The target is a DUF4402 domain-containing protein from Gemmatimonadota.

Target sequence: MKKKTLLLVMCVGLTGRAAAQAASSVSADAVVVTVGMTISTLRDLNFGTVIKGVPTTILPTAANAGEWQVSGSANAFIVIGFTLPTQLTNIQALPGSTMPIAFSGISAIWRRSTNNPVGGTVFDPAVGAVGRLGPPSNFNMYIWIGGTVTPALAAKPGIYQGNVVVSLIYQ

Starting binder sequence: MPERLEFMGVEYEVLSVEREDDPARDTATLTIHARRPGGEPTVLKIFPTKANVRLLPADDPDQ

This is the structural model for those sequences.
Amino acid sequence: MKKKTLLLVMCVGLTGRAAAQAASSVSADAVVVTVGMTISTLRDLNFGTVIKGVPTTILPTAANAGEWQVSGSANAFIVIGFTLPTQLTNIQALPGSTMPIAFSGISAIWRRSTNNPVGGTVFDPAVGAVGRLGPPSNFNMYIWIGGTVTPALAAKPGIYQGNVVVSLIYQ
Amino acid sequence: MPERLEFMGVEYEVLSVEREDDPARDTATLTIHARRPGGEPTVLKIFPTKANVRLLPADDPDQ
């Protein structure tokens, strides 16, 4: 039976070296070479203060757009997908109130290396995109997201929240 | 039967799933090791972030 926690064997290809894992269990060795991927949130998507009855749009180029930094294998292509909310939930109201949120074909941007959305590649987050990590000298990729909230005239005051989920996989 | 997932029209065989909670953000990140049938293993990251809005009380917050 294989123990999975393992990981990434740095010594792939050192076949003369039987790295007996001195751990507490026996495993059948399968040498797997995968490059990890690290994602950090640099900024939450923050619409700030809005006015009931007035839609508010954040462009992905805006200072308050959501932003992620992605690191991993230089030059690698990354498939970018999202699970997008359709509403935000008032965290203070009972029963919970909601506020619609929507995304358009211009709501997301990705860019390799440069942490500046101006000049990046615009895409529809509902469709996703194939992005690319930077070259070895600066291998990060950045992703930005905006959107539109539409508070009803009868919306209850308070803080509304939801999750924007990015899903990334090497192509 | 191995677990499977579909991501953007491509089906993957799930090899393992790791979860890391972030209590400060009340969220969690998933790291899924996966592969296409017959392909090399790869990694899928599922990473949430917050969208936030503040709506002020009705008694004329513009003042």
């Amino acid at each position: 039976m294989k123990k999975k926690t393992l990981l990434l064997v740095m010594c792939v290809g050192l076949t003369g070296r039987a790295a007996a894992q001195a751990a507490s269990s026996v495993s059948a060795d399968a040498v797997v070479v995968t490059v990890g991927m690290t994602i950090s949130t640099l900024r939450d998507l923050n619409f700030g203060t809005v006015i009931k009855g007035v839609p508010t749009t954040i462009l992905p180029t805006a200072a308050n757009a959501g932003e992620w930094q992605v690191s991993g294998s230089a030059n690698a292509f990354i498939v970018i997908g999202f699970t997008l909310p359709t509403q935000l939930t008032n965290i203070q109201a009972l029963p919970g109130s909601t506020m619609p949120i929507a995304f358009s074909g211009i709501s997301a941007i990705w860019r390799r290396s440069t942490n500046n959305p101006v000049g990046g590649t615009v895409f529809d987050p509902a469709v996703g995109a194939v992005g690319r990590l930077g070259p070895p000298s600066n291998f990060n990729m950045y992703i930005w997201i905006g959107g539109t909230v539409t508070p009803a005239l009868a919306a209850k005051p308070g803080i509304y929240q939801g999750n924007v989920v990015v899903s990334l996989i090497y192509q | 039967m191995p677990e499977r997932l579909e991501f953007m029209g491509v089906e993957y065989e799930v090899l393992s799933v790791e979860r890391e909670d972030d209590p400060a953000r009340d969220t969690a990140t998933l790291t899924i090791h996966a592969r296409r049938p017959g392909g090399e293993p790869t990694v899928l990251k599922i990473f949430p972030t917050k969208a936030n809005v503040r709506l002020l009380p009705a008694d004329d917050p513009d003042q």

All structures and outcomes described here are computed rather than measured, and may not reflect real binding.

## Step 1: A51P

The binder's Ala51 rests against target Leu45 and forms a backbone hydrogen bond with target Gly162. After A51P, the predicted affinity is far lower, and no reliable complex emerges. Proline lacks an amide hydrogen and restricts the backbone, so it probably disrupts the pairing of the binder's fourth strand with the target.

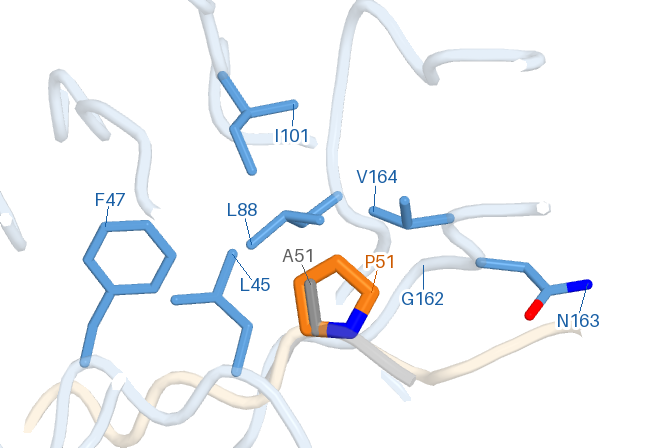
A51P near target Leu45 and Gly162, with the old side chain gray, the new one orange and target residues blue. Here and below, any dashes link polar atoms that lie close in one sampled model; a bond that most other predictions lack is treated as absent in the text.

## Step 2: Y12F

Y12F removes the hydroxyl from Tyr12, a second-strand binder residue touching target Ile169. The variant is predicted to associate less readily than the parent sequence. Its placement is uncertain, and the original contact does not explain why the hydroxyl should matter.

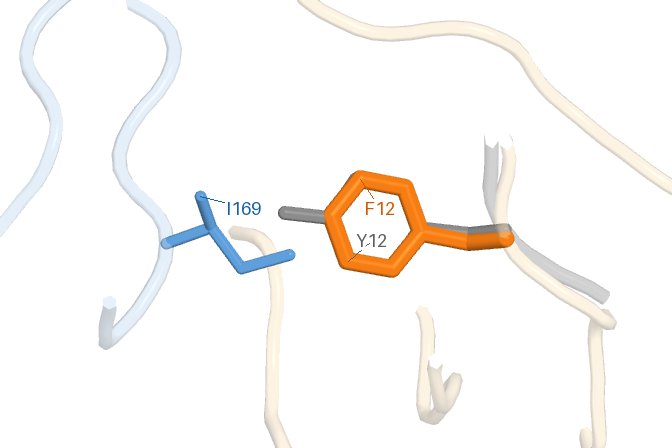
Y12F beside target Ile169.

## Step 3: M8D

The binder's Met8 lies in a loop against target Val79 and Gly128. As far as predicted binding goes, M8D is essentially neutral. Aspartate keeps only the Val79 contact, suggesting that this position need not be hydrophobic.

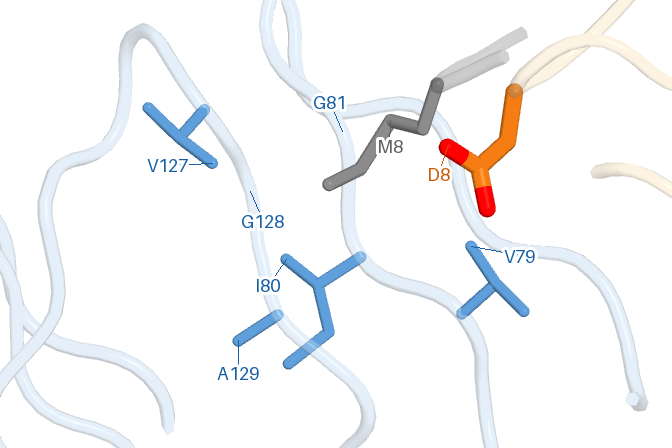
M8D near target Val79 and Gly128.

## Step 4: A51L

A51L enlarges the binder's alanine next to target Leu45 and Gly162. Predicted binding deteriorates. Leucine keeps the backbone bond and reaches target Pro85, Leu88 and Val164, but binder residues 45, 48 and 50 lose packing. The extra bulk may unsettle the strand.

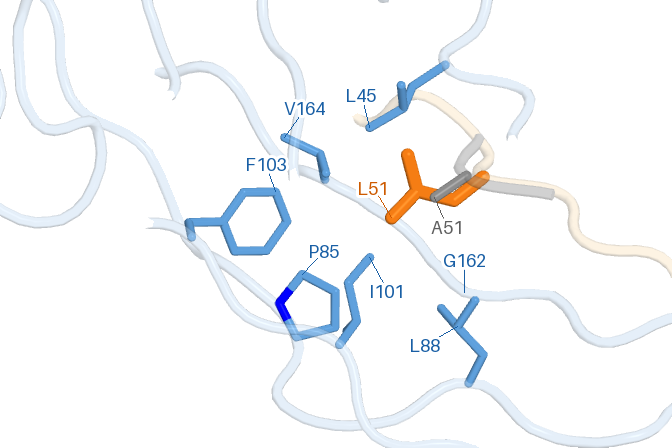
A51L among target Leu45, Pro85, Leu88 and Val164.

## Step 5: F47V

The binder's Phe47, in the fourth strand, covers target Ile39, Ser40, Thr41 and Trp68, and pairs with the backbone of Val166. F47V leaves a much stronger predicted binder and becomes the parent sequence. Valine retains only the Ile39 contact and the backbone bond, while binder Arg25 now reaches target Thr41. A compact, β-branched residue suits a strand and may relieve crowding here.

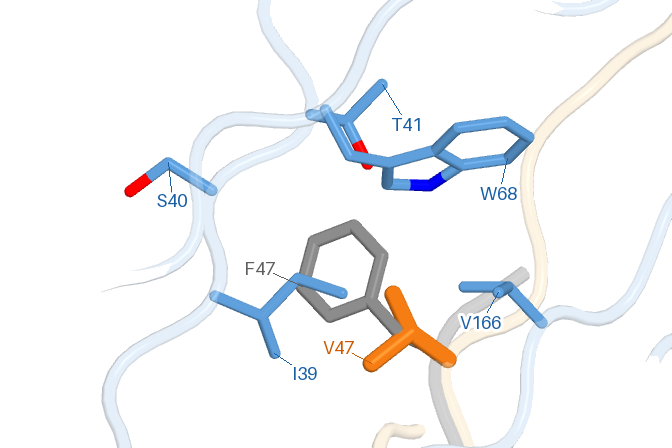
F47V near target Ile39, Thr41 and Trp68.

## Step 6: V43E

Earlier in that strand, the binder's Val43 touches target Met37 and Tyr170. The sequence containing V43E is predicted to bind more tightly and is carried forward. Glutamate only grazes the target, so its own contacts do not explain the gain. The benefit may be indirect, since the backbones of binder Val47 and Pro48 now hydrogen-bond to target Trp68 and Thr41, respectively.

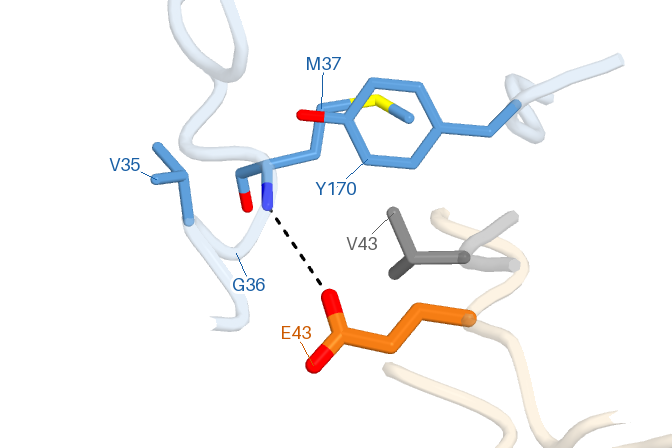
V43E near target Met37 and Tyr170.

## Step 7: T49M

The binder's Thr49 hydrogen-bonds to target Asp44, touches Trp68 and pairs with the backbone of Val164. After T49M, the predicted affinity is higher, and the edit joins the parent sequence. The binder shifts, giving up the hydrogen bonds gained in the previous step, and methionine contacts target Thr41, Asp44, Leu45, Gly66, Glu67, Trp68 and Ile145. Its flexible, nonpolar side chain probably fills a pocket that threonine leaves open.

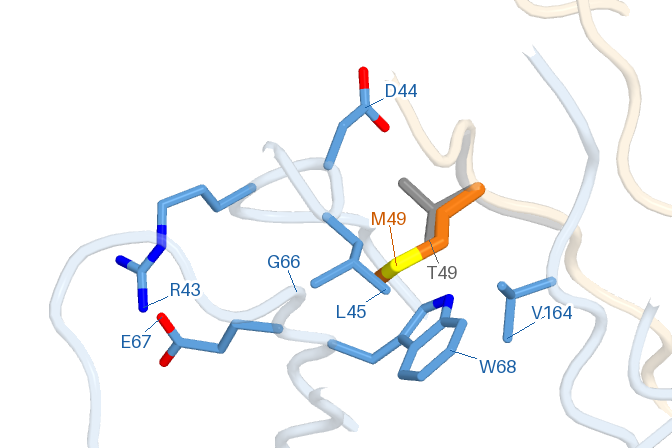
T49M among target Asp44, Leu45, Gly66 and Trp68.

## Step 8: N52Q and L55N

These edits replace binder Asn52, which hydrogen-bonds to target Asn46 and Gln161, and binder Leu55, which nestles among target residues including Val50, Met99, Pro157 and Tyr160. The variant is predicted to associate about as readily as the parent sequence and is not kept. Gln52 retains the Gln161 bond, while Asn55 leaves the leucine's site and pairs with the backbone of target Gly48 and Val50. This end of the strand apparently can rearrange at little net cost.

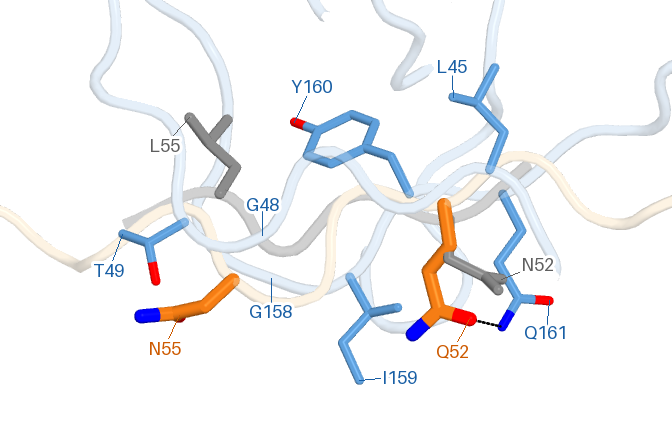
N52Q and L55N near target Gly48, Thr49 and Gln161, with the old binder laid onto the new pose.

## Step 9: L44P and V53T

The binder's Leu44 lies against target Ser167, Leu168 and Ile169, and its Val53 sits among target Phe47, Val50, Leu88, Met99 and Val149. For predicted binding, L44P with V53T is highly detrimental, leaving no dependable pose. Proline may distort the strand, and threonine brings a hydroxyl into a hydrophobic pocket, but their effects cannot be separated.

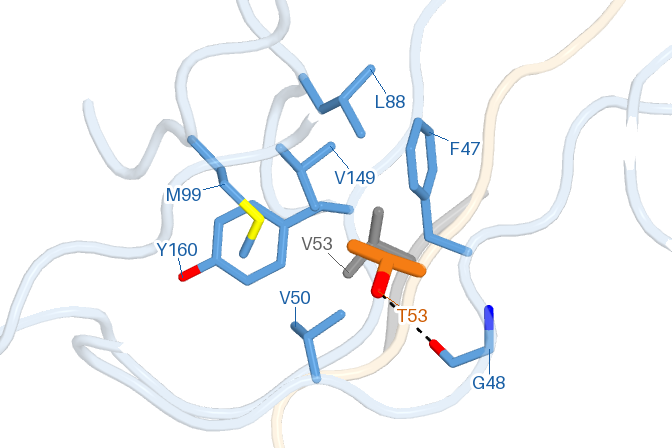
V53T among target Phe47, Val50, Leu88 and Met99.

## Step 10: L55I

L55I alters the branching of the binder's leucine near target Val50, Met99 and Tyr160. Predicted binding holds roughly steady, and the parent sequence stands. Isoleucine preserves those contacts, trading target Ile51 and Ala155 for Lys156, so the site seems to accept either shape.

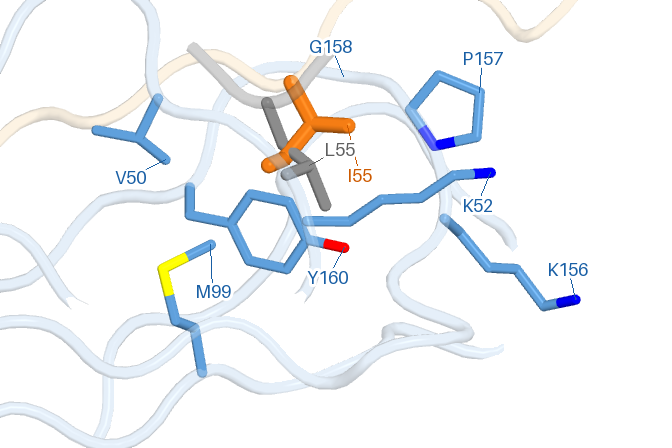
L55I among target Val50, Met99, Pro157 and Tyr160.

## Step 11: L56I

The binder's Leu56, in the loop after the strand, touches target Thr49. L56I leaves a predicted binder of about equal strength and is not retained. Isoleucine keeps that contact and adds a backbone bond to target Val50, which may count for little at the edge of the interface.

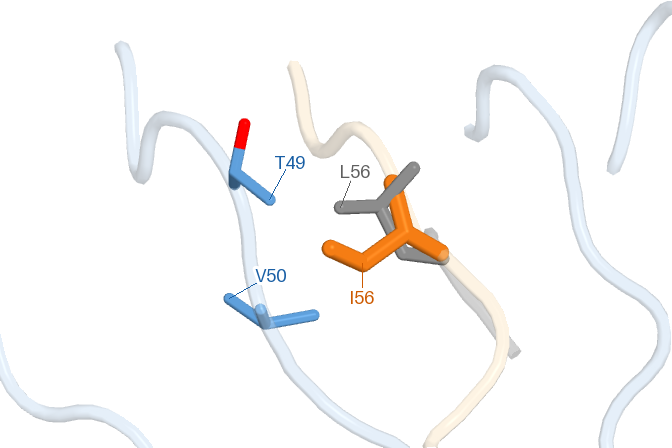
L56I beside target Thr49 and Val50, with the old binder laid onto the new pose.

## Step 12: R36K and N52M

In the parent sequence, binder Arg36, in the third strand, hydrogen-bonds to the backbone of target Tyr170, and binder Asn52 bonds to target Asn46 and Gln161. The sequence containing R36K and N52M is expected to bind about as tightly and is set aside. Lysine makes no lasting contact, while methionine keeps the backbone pairing and lies against target Asp44, Asn46 and Gln161. The lost hydrogen bonds appear dispensable, or are offset by this packing.

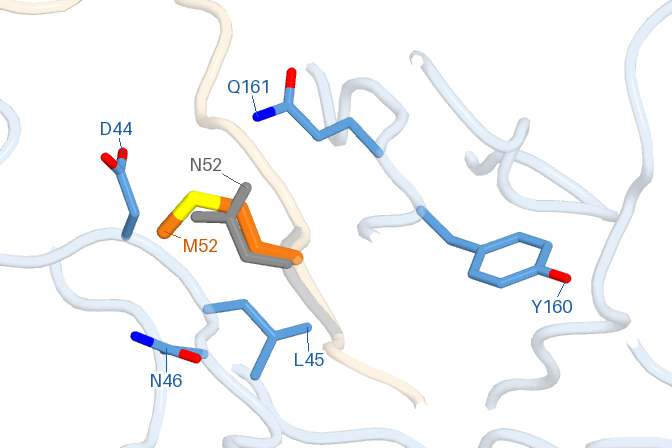
N52M near target Asp44, Asn46 and Gln161.

## Step 13: K45G

The binder's Lys45 lies along target Met37 and Ile39, hydrogen-bonds to the Met37 backbone and pairs with Leu168. After K45G, the predicted affinity is far lower. Only the Leu168 pairing survives, and binder Arg36 releases target Tyr170. Glycine probably both uncovers the hydrophobic patch and loosens the strand.

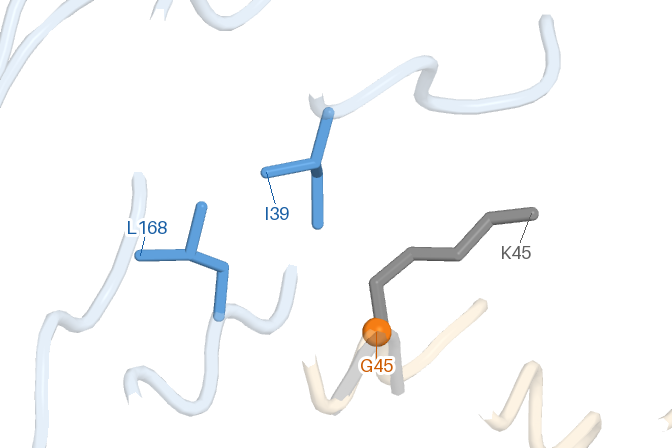
K45G near target Ile39 and Leu168, with the old binder laid onto the new pose.

## Step 14: K45L and M49S

These edits replace binder Lys45, beside target Met37 and Ile39, and binder Met49, in the pocket by target Trp68. The variant is predicted to associate far less readily than the parent sequence. Leucine keeps the packing but lacks the hydrogen bond to Met37. Serine bonds to target Asp44 and touches Trp68, much as threonine did, vacating most of the pocket. Either loss could be responsible.

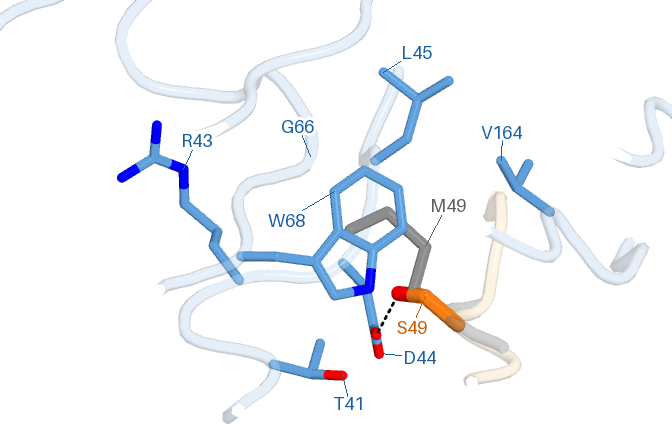
M49S near target Asp44, Leu45 and Trp68.

## Step 15: M49R

M49R places a charge where the binder's methionine contacts target Leu45, Trp68 and Ile145. As far as predicted binding goes, the edit is strongly detrimental. The binder shifts, and arginine forms a salt bridge with target Asp44 and hydrogen bonds with Thr41, but misses Leu45 and Ile145. These polar gains apparently cannot replace nonpolar filling of the pocket.

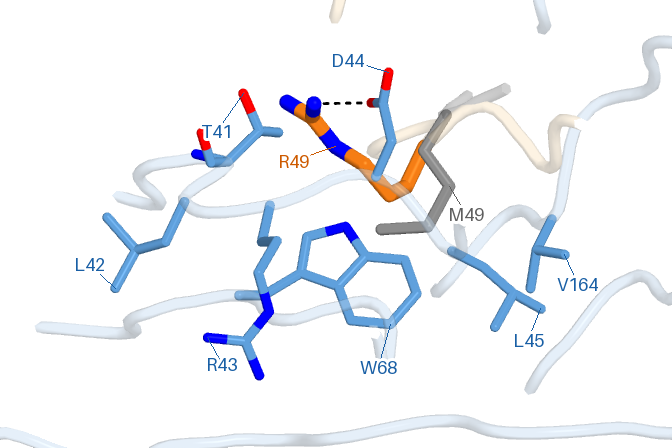
M49R near target Thr41, Asp44 and Trp68.

## Step 16: M8Q and K45Y

These edits replace binder Met8, against target Val79 and Gly128, and binder Lys45, along target Met37 and Ile39. Predicted binding improves, and both are kept. Glutamine touches only Val79, while tyrosine reproduces the lysine's contacts, including the hydrogen bond to the Met37 backbone. Its ring may cover this hydrophobic patch better, although neither edit is tested alone.

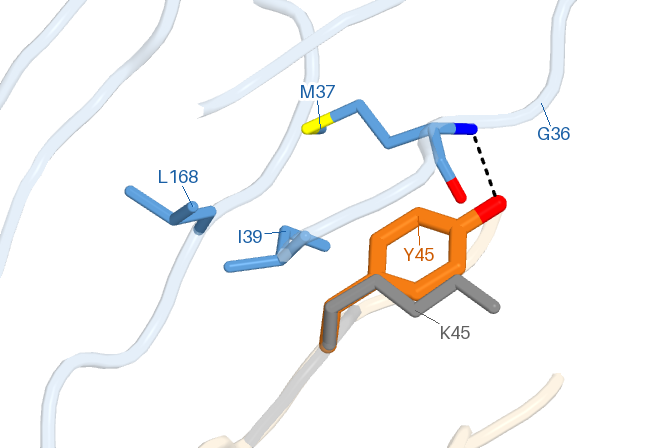
K45Y beside target Met37, Ile39 and Leu168.

## What the target favors

The best design carries M8Q, V43E, K45Y, F47V and T49M. It has a confidently modelled interface and is predicted to bind far better than the starting binder.

Final binder sequence: MPERLEFQGVEYEVLSVEREDDPARDTATLTIHARRPGGEPTELYIVPMKANVRLLPADDPDQ

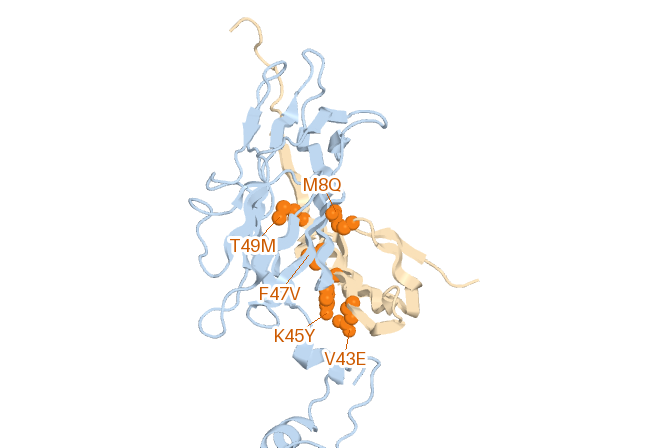
The final complex, with the target pale blue, the binder pale orange and side chains that differ from the start as orange spheres.

The predictions favor an uninterrupted binder strand, with positions 45 to 55 pairing along target residues 158 to 168 and also meeting the target backbone from Leu45 to Val50. On the binder, they prefer a large side chain able to pack and donate a hydrogen bond at 45, compact valine at 47, flexible, nonpolar methionine at 49 and small alanine at 51. Glutamate at 43 and tyrosine at 12 are also favored, for less clear reasons. Leu44 and Val53 make hydrophobic contacts that seem worth preserving, though they are only changed together. Positions 8, 36, 52, 55 and 56 tolerate the substitutions tried.

The predictions argue against proline within the binder's pairing strand, glycine at 45, arginine or a short polar residue at 49, and added bulk at 47 or 51. At those last two positions, the side chain that touches more of the target gives weaker predicted binding, so fit appears to matter more than reach.